Side-chain replacements in an antibody Fv against a YdhG-like protein

The target is a bacterial YdhG-like domain-containing protein.

Target sequence: MRLAELKTKPTQVSVEAFLDSVEHPVRRADGKALREMMERVTGEPAAMWGPSIIGFGTYHYRYASGHEGDMCRIGFSPRAANLVLYVGGFPDYEALLAKLGKHKLSKACLYLNKLADVDLGVLEEITRKSYAATQDINECPVC

Starting Fv, with heavy chain (HC) and light chain (LC) each numbered sequentially: VH: QVQLVQSGAEVKKPGASVKVSCKAFGYNFTEHNIHWVRQAPGQGLEWVGWISFSGSYMNYAQKFQGRVTMTRDTSISTAYMELSRLRSDDTAVYYCARSHLENGALVIWGQGTMVTVSS VL: DIQMTQSPSSVSASVGDRVTIACRASESVVDDLNWYQQRPGKAPQLLIYAASNLHSGVPSRFSGSGSGTDFTLTINSLQPEDFATYYCQQNDFFQQTFGGGTKLEIK

Co-folded model of the target and the binder:
Amino acid sequence: MRLAELKTKPTQVSVEAFLDSVEHPVRRADGKALREMMERVTGEPAAMWGPSIIGFGTYHYRYASGHEGDMCRIGFSPRAANLVLYVGGFPDYEALLAKLGKHKLSKACLYLNKLADVDLGVLEEITRKSYAATQDINECPVC
Amino acid sequence: QVQLVQSGAEVKKPGASVKVSCKAFGYNFTEHNIHWVRQAPGQGLEWVGWISFSGSYMNYAQKFQGRVTMTRDTSISTAYMELSRLRSDDTAVYYCARSHLENGALVIWGQGTMVTVSS
Amino acid sequence: DIQMTQSPSSVSASVGDRVTIACRASESVVDDLNWYQQRPGKAPQLLIYAASNLHSGVPSRFSGSGSGTDFTLTINSLQPEDFATYYCQQNDFFQQTFGGGTKLEIK
Repeated sequence: MRLAELKTKPTQVSVEAFLDSVEHPVRRADGKALREMMERVTGEPAAMWGPSIIGFGTYHYRYASGHEGDMCRIGFSPRAANLVLYVGGFPDYEALLAKLGKHKLSKACLYLNKLADVDLGVLEEITRKSYAATQDINECPVC
Repeated sequence: QVQLVQSGAEVKKPGASVKVSCKAFGYNFTEHNIHWVRQAPGQGLEWVGWISFSGSYMNYAQKFQGRVTMTRDTSISTAYMELSRLRSDDTAVYYCARSHLENGALVIWGQGTMVTVSS
Repeated sequence: DIQMTQSPSSVSASVGDRVTIACRASESVVDDLNWYQQRPGKAPQLLIYAASNLHSGVPSRFSGSGSGTDFTLTINSLQPEDFATYYCQQNDFFQQTFGGGTKLEIK
């Protein structure tokens, strides 16, 4: 997740309306599936954390610079070519990634082309462990 | 053939509004977003924003938030960009463009609409 | 907003030369970096998408490389029609941004 795109609190924009507006039909369907899975795994309602970030849960961050705020604990953003997942930050993440299927990493973000490329059980475990690992911290787990 | 055809040049006074149209041909208008990009004379390209294929969602560059409104009329396959409270530094050619569905790059461009803001 | 910095701002070259244009992002844009060509008085045209993929109909003398923050457009064996302005653009962030452009002039 990049700070330039993150709001410090959820917006009032409907997640359903946003997902229905996703241009690519595969990213649209996969975005709806990710929302359902992440709601189930986290027990949190989905919320918009900016123009394109669907987030779950809230944690407080504070940088060494003194900047602080709130952000979602995990989330995702459907893009034109990819689904960008804001997950990770736990000890056996690399081991799960090795079992996941087709993906790319850039900084702290997990990039998937489509859910059909991956083992959904592994993705669910990544989600669960990512969510459990987040809490109030002095540094933000960002992409 | 796939193309975007824009409305003609406009001359406006500071403080006025302008509404530029962009008519789509040769593809299913309701399946694609429309982006707007401007270029001041002798300057580079500047992304203004996009409107979703359904017209229900818009993403504007921060610089234009509060002054730009993007709409579309699917019955005539036409997108619109309206810019209000015009200033002389809004003088530019305004392009509409359609993104490529798979990669998001701007693959189809309109011919551009010159908007001149002068007193 | 993410900043896209192109260098050089202009370059003079001759037909047949090899030219390299750089684009730097202030934060990683992964591979979501596109290159456009704009001839004087014309709308831009897509050359390269996703850092290195040549758009349909674009001559093979154009190539793109890089990932993350540092990207390069290379033009081998310049032709007369290649004297134009070139722009990089990132579409990894939801708020998209263009580089400032590089004007390629005949020497």

Every structure and binding outcome here comes from computation, not experiment.

1. What does LC F94L do in CDR-L3? Prediction: The candidate binds worse than the starting design. LC Phe94 rests against target Pro51 and Ser52, whereas leucine yields no reliable model of the complex. The broad ring probably covers this loop better than a smaller, branched side chain, and phenylalanine stays.

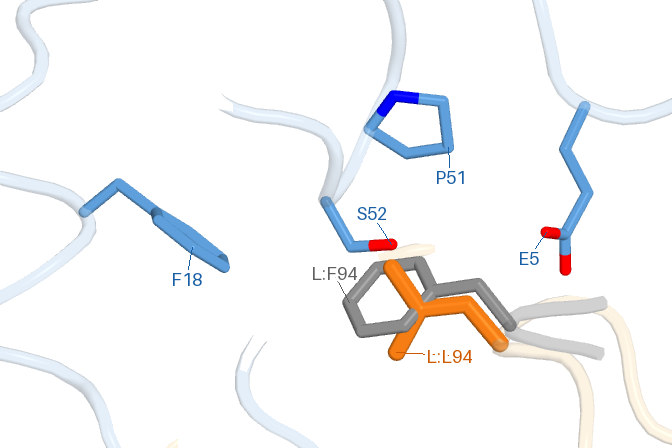
LC F94L is overlaid on the earlier pose near target Phe18, Pro51 and Ser52, with the old side chain gray, the new one orange and target residues blue. Only one of the repeated predictions is pictured each time, with dashes for its possible hydrogen bonds; only those that persist from model to model count as bonds in the text.

2. How does LC D92Y fare in the same loop? Prediction: It is expected to hurt. LC Asp92 makes a salt bridge and a backbone hydrogen bond with target Arg79, and also hydrogen-bonds to target Tyr111. The candidate cannot be placed with confidence, but losing the charge that complements the arginine is a plausible cost.

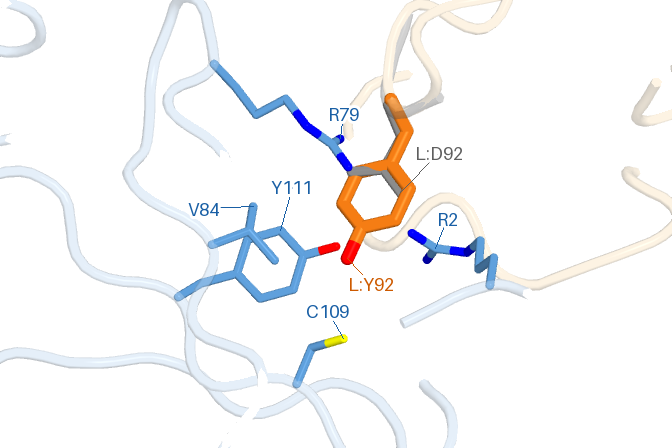
LC D92Y is overlaid on the earlier pose near target Arg79 and Tyr111.

3. What follows from HC S52L in CDR-H2? Prediction: The candidate ranks worse. HC Ser52 only grazes target Ser21, and no dependable pose emerges with leucine. There may be too little room for a larger, nonpolar group beside this target helix.

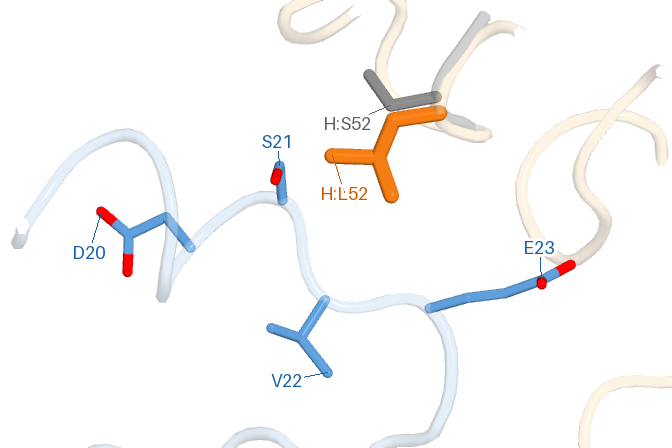
HC S52L is overlaid on the earlier pose near target Asp20 through Glu23.

4. What is the effect of LC V30F in CDR-L1? Prediction: It destabilizes the modelled complex. LC Val30 lies against the target strand residues Ser106 and Tyr111. Phenylalanine leaves the binding arrangement uncertain, perhaps because its ring crowds a surface that compact valine fits.

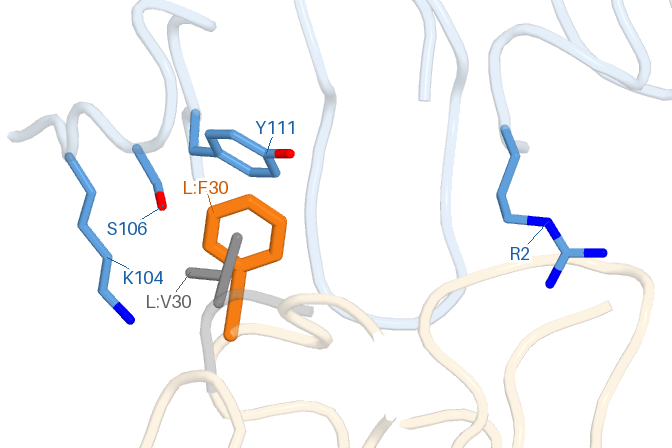
LC V30F is shown with target Lys104, Ser106 and Tyr111.

5. How does HC N33Y in CDR-H1 compare? Prediction: A weaker binder is expected. HC Asn33 sits against target Glu23 and hydrogen-bonds to it through backbone and side chain. Tyrosine gives no trustworthy pose and may be too long for such a close approach.

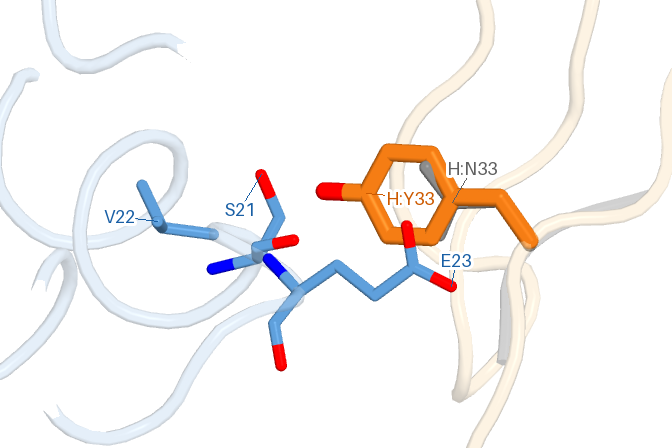
HC N33Y is overlaid on the earlier pose near target Ser21, Val22 and Glu23.

6. What about HC N33T? Prediction: This candidate also ranks worse, so the starting design remains the best design so far. Its contacts cannot be assigned reliably. Threonine is polar, but its short, branched side chain may not reach target Glu23 as the asparagine amide does.

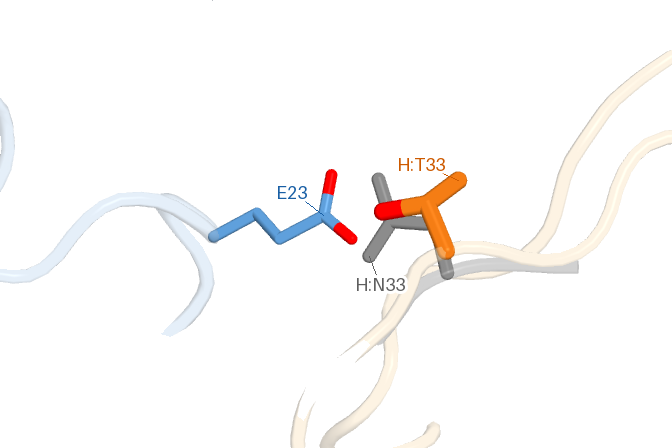
HC N33T is overlaid on the earlier pose near target Glu23.

7. What does HC S54N do in CDR-H2? Prediction: The candidate is expected to be a far stronger binder and becomes the best design so far. HC Ser54 has no lasting contact with the target, while asparagine hydrogen-bonds to the backbone of target Asp20. Its extra reach probably bridges a gap that serine cannot.

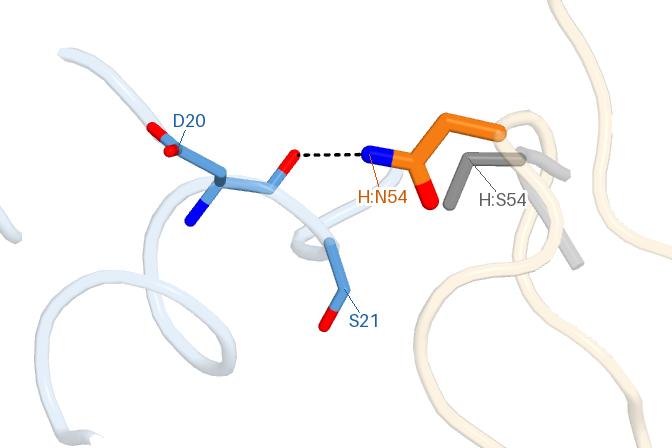
HC S54N is shown with target Asp20 and Ser21.

8. With HC Asn54 in place, how does HC N33L fare? Prediction: It binds far worse and is not kept. No credible pose is found. Leucine is close to asparagine in size but cannot offer target Glu23 a side-chain hydrogen bond, which suggests that polarity matters beside this carboxylate.

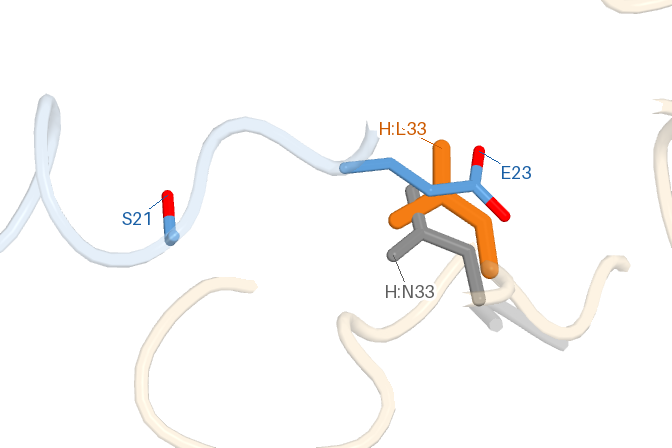
HC N33L is overlaid on the earlier pose near target Ser21 and Glu23.

9. What follows from LC F93I in CDR-L3? Prediction: The replacement is expected to hurt. In the best design so far, LC Phe93 only brushes target Arg79. Isoleucine packs against that arginine, but neighboring LC Asp92 loses its hydrogen bond to target Tyr111. That loss may outweigh the closer packing.

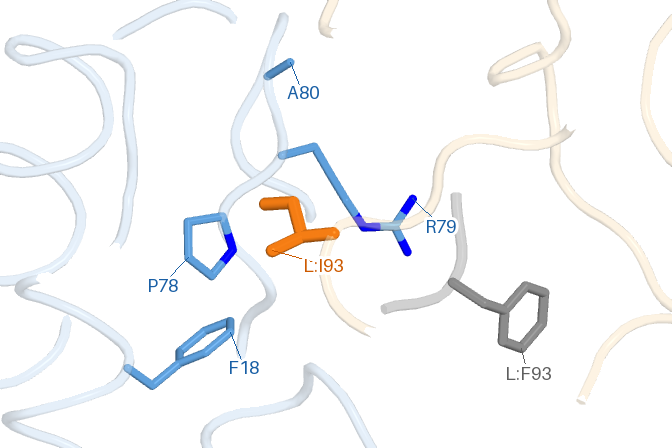
LC F93I is shown near target Arg79 and Ala80, with the earlier binder overlaid on the new pose.

10. What is the effect of HC N33H? Prediction: It stabilizes the modelled complex and is carried forward. Histidine keeps the backbone hydrogen bond and packing with target Glu23, although the side-chain hydrogen bond goes, as does the salt bridge from HC Glu102 to target Arg27. These contacts do not explain the gain. A compact polar ring may simply fit here better than tyrosine, threonine or leucine.

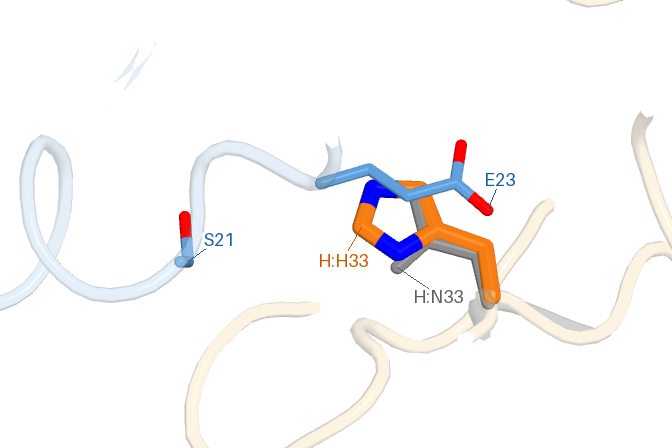
HC N33H is shown with target Ser21 and Glu23.

11. How does HC F53R in CDR-H2 compare? Prediction: The candidate ranks worse. HC Phe53 spreads across target Asp20, Ser21, Val22, Glu23 and Arg28. Arginine hydrogen-bonds to the backbone of target Asp20 and Val22, but lies against the similarly charged Arg28. Nearby, HC Asn54 gains packing with target Ser21, while HC Tyr57 trades that residue for target Val13. Charge repulsion probably outweighs the new hydrogen bonds.

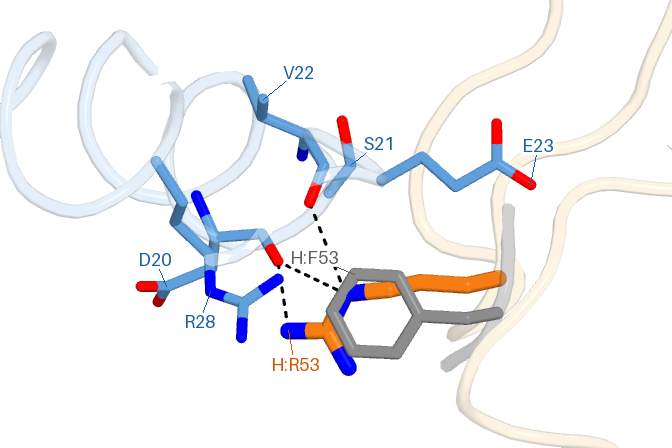
HC F53R is shown with target Asp20 through Glu23 and Arg28.

12. What does HC H32R do in CDR-H1? Prediction: Binding is about the same, and the replacement is not kept. HC His32 hardly reaches target Glu23, whereas arginine forms a salt bridge with it, and HC Glu102 regains its bridge to target Arg27. However, HC Ser99 loses its hydrogen bond to target Glu23, and HC Phe53 its packing against target Val22. Gains and losses appear to cancel.

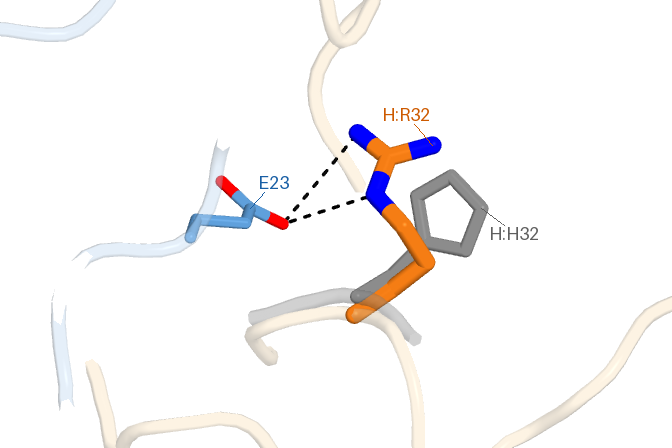
HC H32R is shown with target Glu23.

13. What about HC H33Y? Prediction: A far weaker binder is expected, so histidine stays. HC His33 nestles against target Glu23 with a backbone hydrogen bond, while tyrosine again gives no dependable pose. An aromatic ring alone seems insufficient, and this one is probably too large.

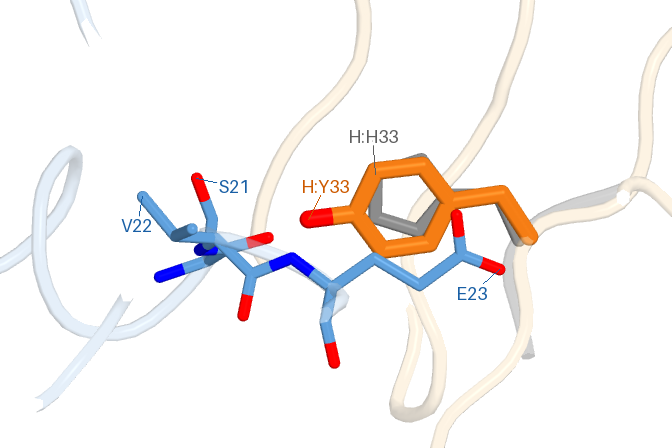
HC H33Y is overlaid on the earlier pose near target Ser21, Val22 and Glu23.

14. How does LC F94Q fare? Prediction: It greatly destabilizes the modelled complex. LC Phe94 now covers target Phe18 as well as Pro51 and Ser52, and with glutamine the placement of the Fv is uncertain. Together with the leucine result, this suggests that the largely nonpolar patch prefers a broad hydrophobic ring.

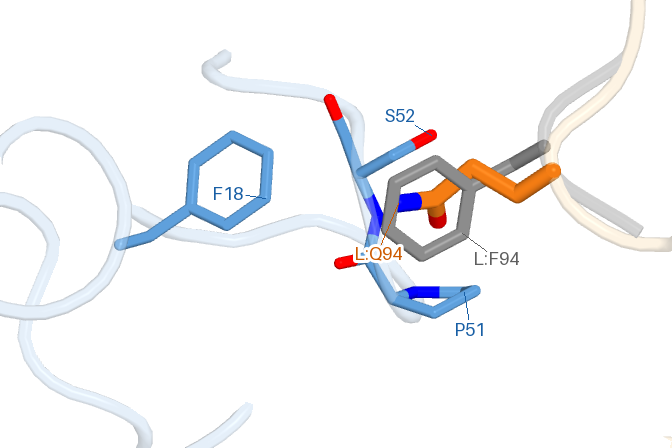
LC F94Q is overlaid on the earlier pose near target Phe18, Pro51 and Ser52.

15. What follows from LC D32S in CDR-L1? Prediction: The candidate is expected to bind better and becomes the best design so far. Aspartate and serine both make only glancing contact with target Ala81 and Asn82, and elsewhere HC Glu102 stops packing against target His24. The contacts offer no clear reason, though removing an unpaired charge could lower the cost of shedding water at the interface.

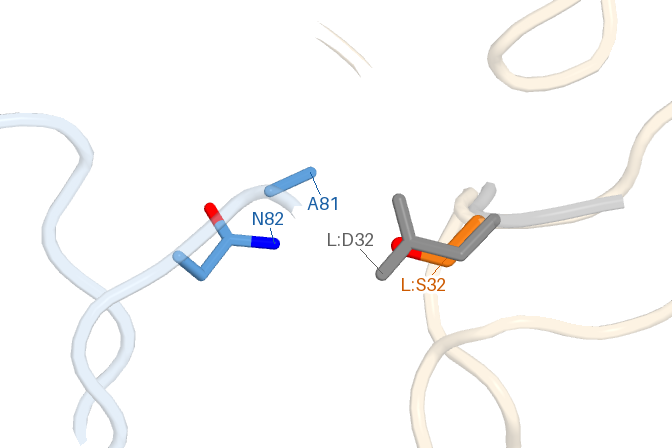
LC D32S is shown with target Ala81 and Asn82.

16. What is the effect of HC E102G in CDR-H3? Prediction: The candidate ranks far worse. HC Glu102 hydrogen-bonds to target His24, and glycine yields no reliable complex. Removing the side chain presumably sacrifices that bond and may also loosen the loop.

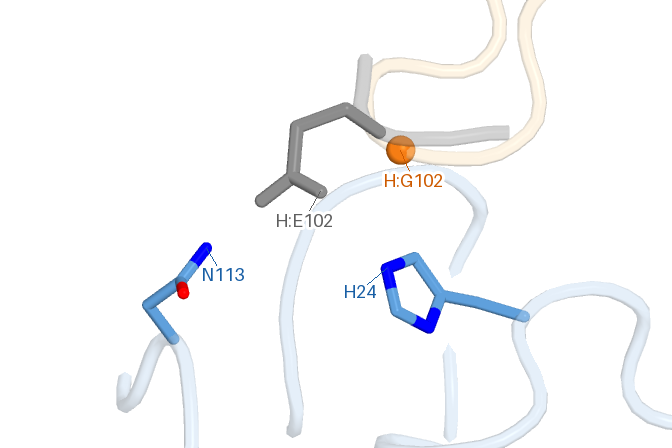
HC E102G is overlaid on the earlier pose near target His24 and Asn113.

17. How does HC F53H compare? Prediction: It ranks about the same, and phenylalanine stays. Of phenylalanine's broad packing, histidine keeps only that with target Ser21, but it hydrogen-bonds to target Arg28 and to the backbone of Asp20 and Val22. These bonds seem to compensate, probably because a mostly neutral ring avoids the repulsion that arginine meets.

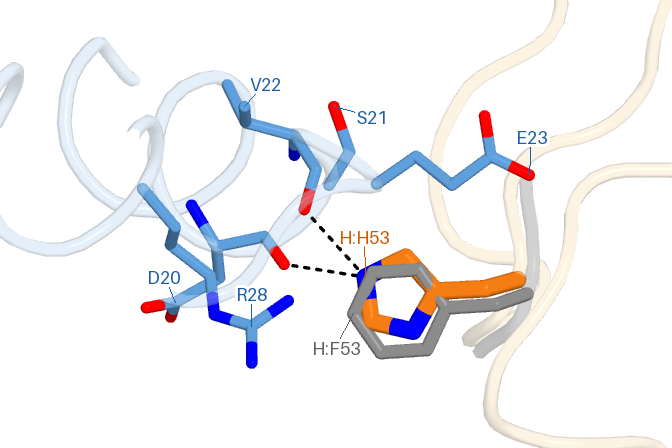
HC F53H is shown with target Asp20 through Glu23 and Arg28.

The best design overall carries HC N33H, HC S54N and LC D32S. It is predicted to bind far better than the starting design, with a confidently modelled interface.

Final sequence: VH: QVQLVQSGAEVKKPGASVKVSCKAFGYNFTEHHIHWVRQAPGQGLEWVGWISFNGSYMNYAQKFQGRVTMTRDTSISTAYMELSRLRSDDTAVYYCARSHLENGALVIWGQGTMVTVSS VL: DIQMTQSPSSVSASVGDRVTIACRASESVVDSLNWYQQRPGKAPQLLIYAASNLHSGVPSRFSGSGSGTDFTLTINSLQPEDFATYYCQQNDFFQQTFGGGTKLEIK

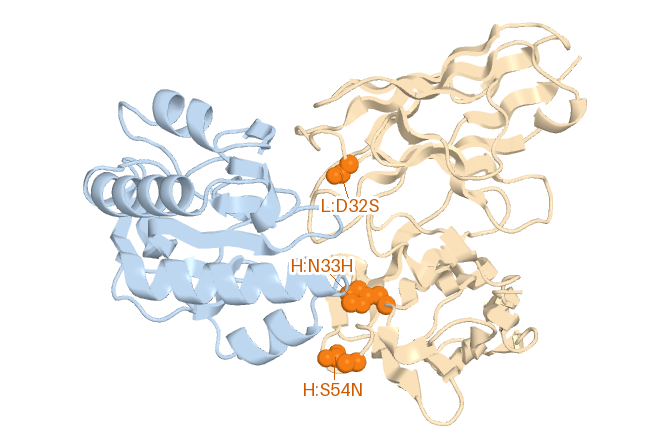
The whole final complex is shown with the target pale blue, the binder pale orange and the side chains from HC N33H, HC S54N and LC D32S as orange spheres.

On the heavy chain, the predictions favor a close fit along target Asp20 through His24. That means asparagine at HC 54 to reach the target backbone, a small residue at HC 52, and a compact, flat, polar group, preferably histidine, at HC 33 beside target Glu23. HC 53 accepts phenylalanine or histidine, and HC 102 favors glutamate facing target His24. HC Tyr57, Ser99 and Leu101 also line the interface, though no candidate varies them.

On the light chain, the predictions favor phenylalanine at LC 94 against target Phe18, Pro51 and Ser52, and aspartate at LC 92 by target Arg79 and Tyr111, with LC Phe93 beside it. Compact valine suits LC 30, and neutral serine suits LC 32. LC Glu27 and Asp31, both unvaried, pair with basic target residues.

The predictions argue against added bulk at HC 52 or LC 30, tyrosine, threonine or leucine at HC 33, and positive charge at HC 53 next to target Arg28. They also disfavor giving up the ring at LC 94 or the acidic side chains at LC 92 and HC 102.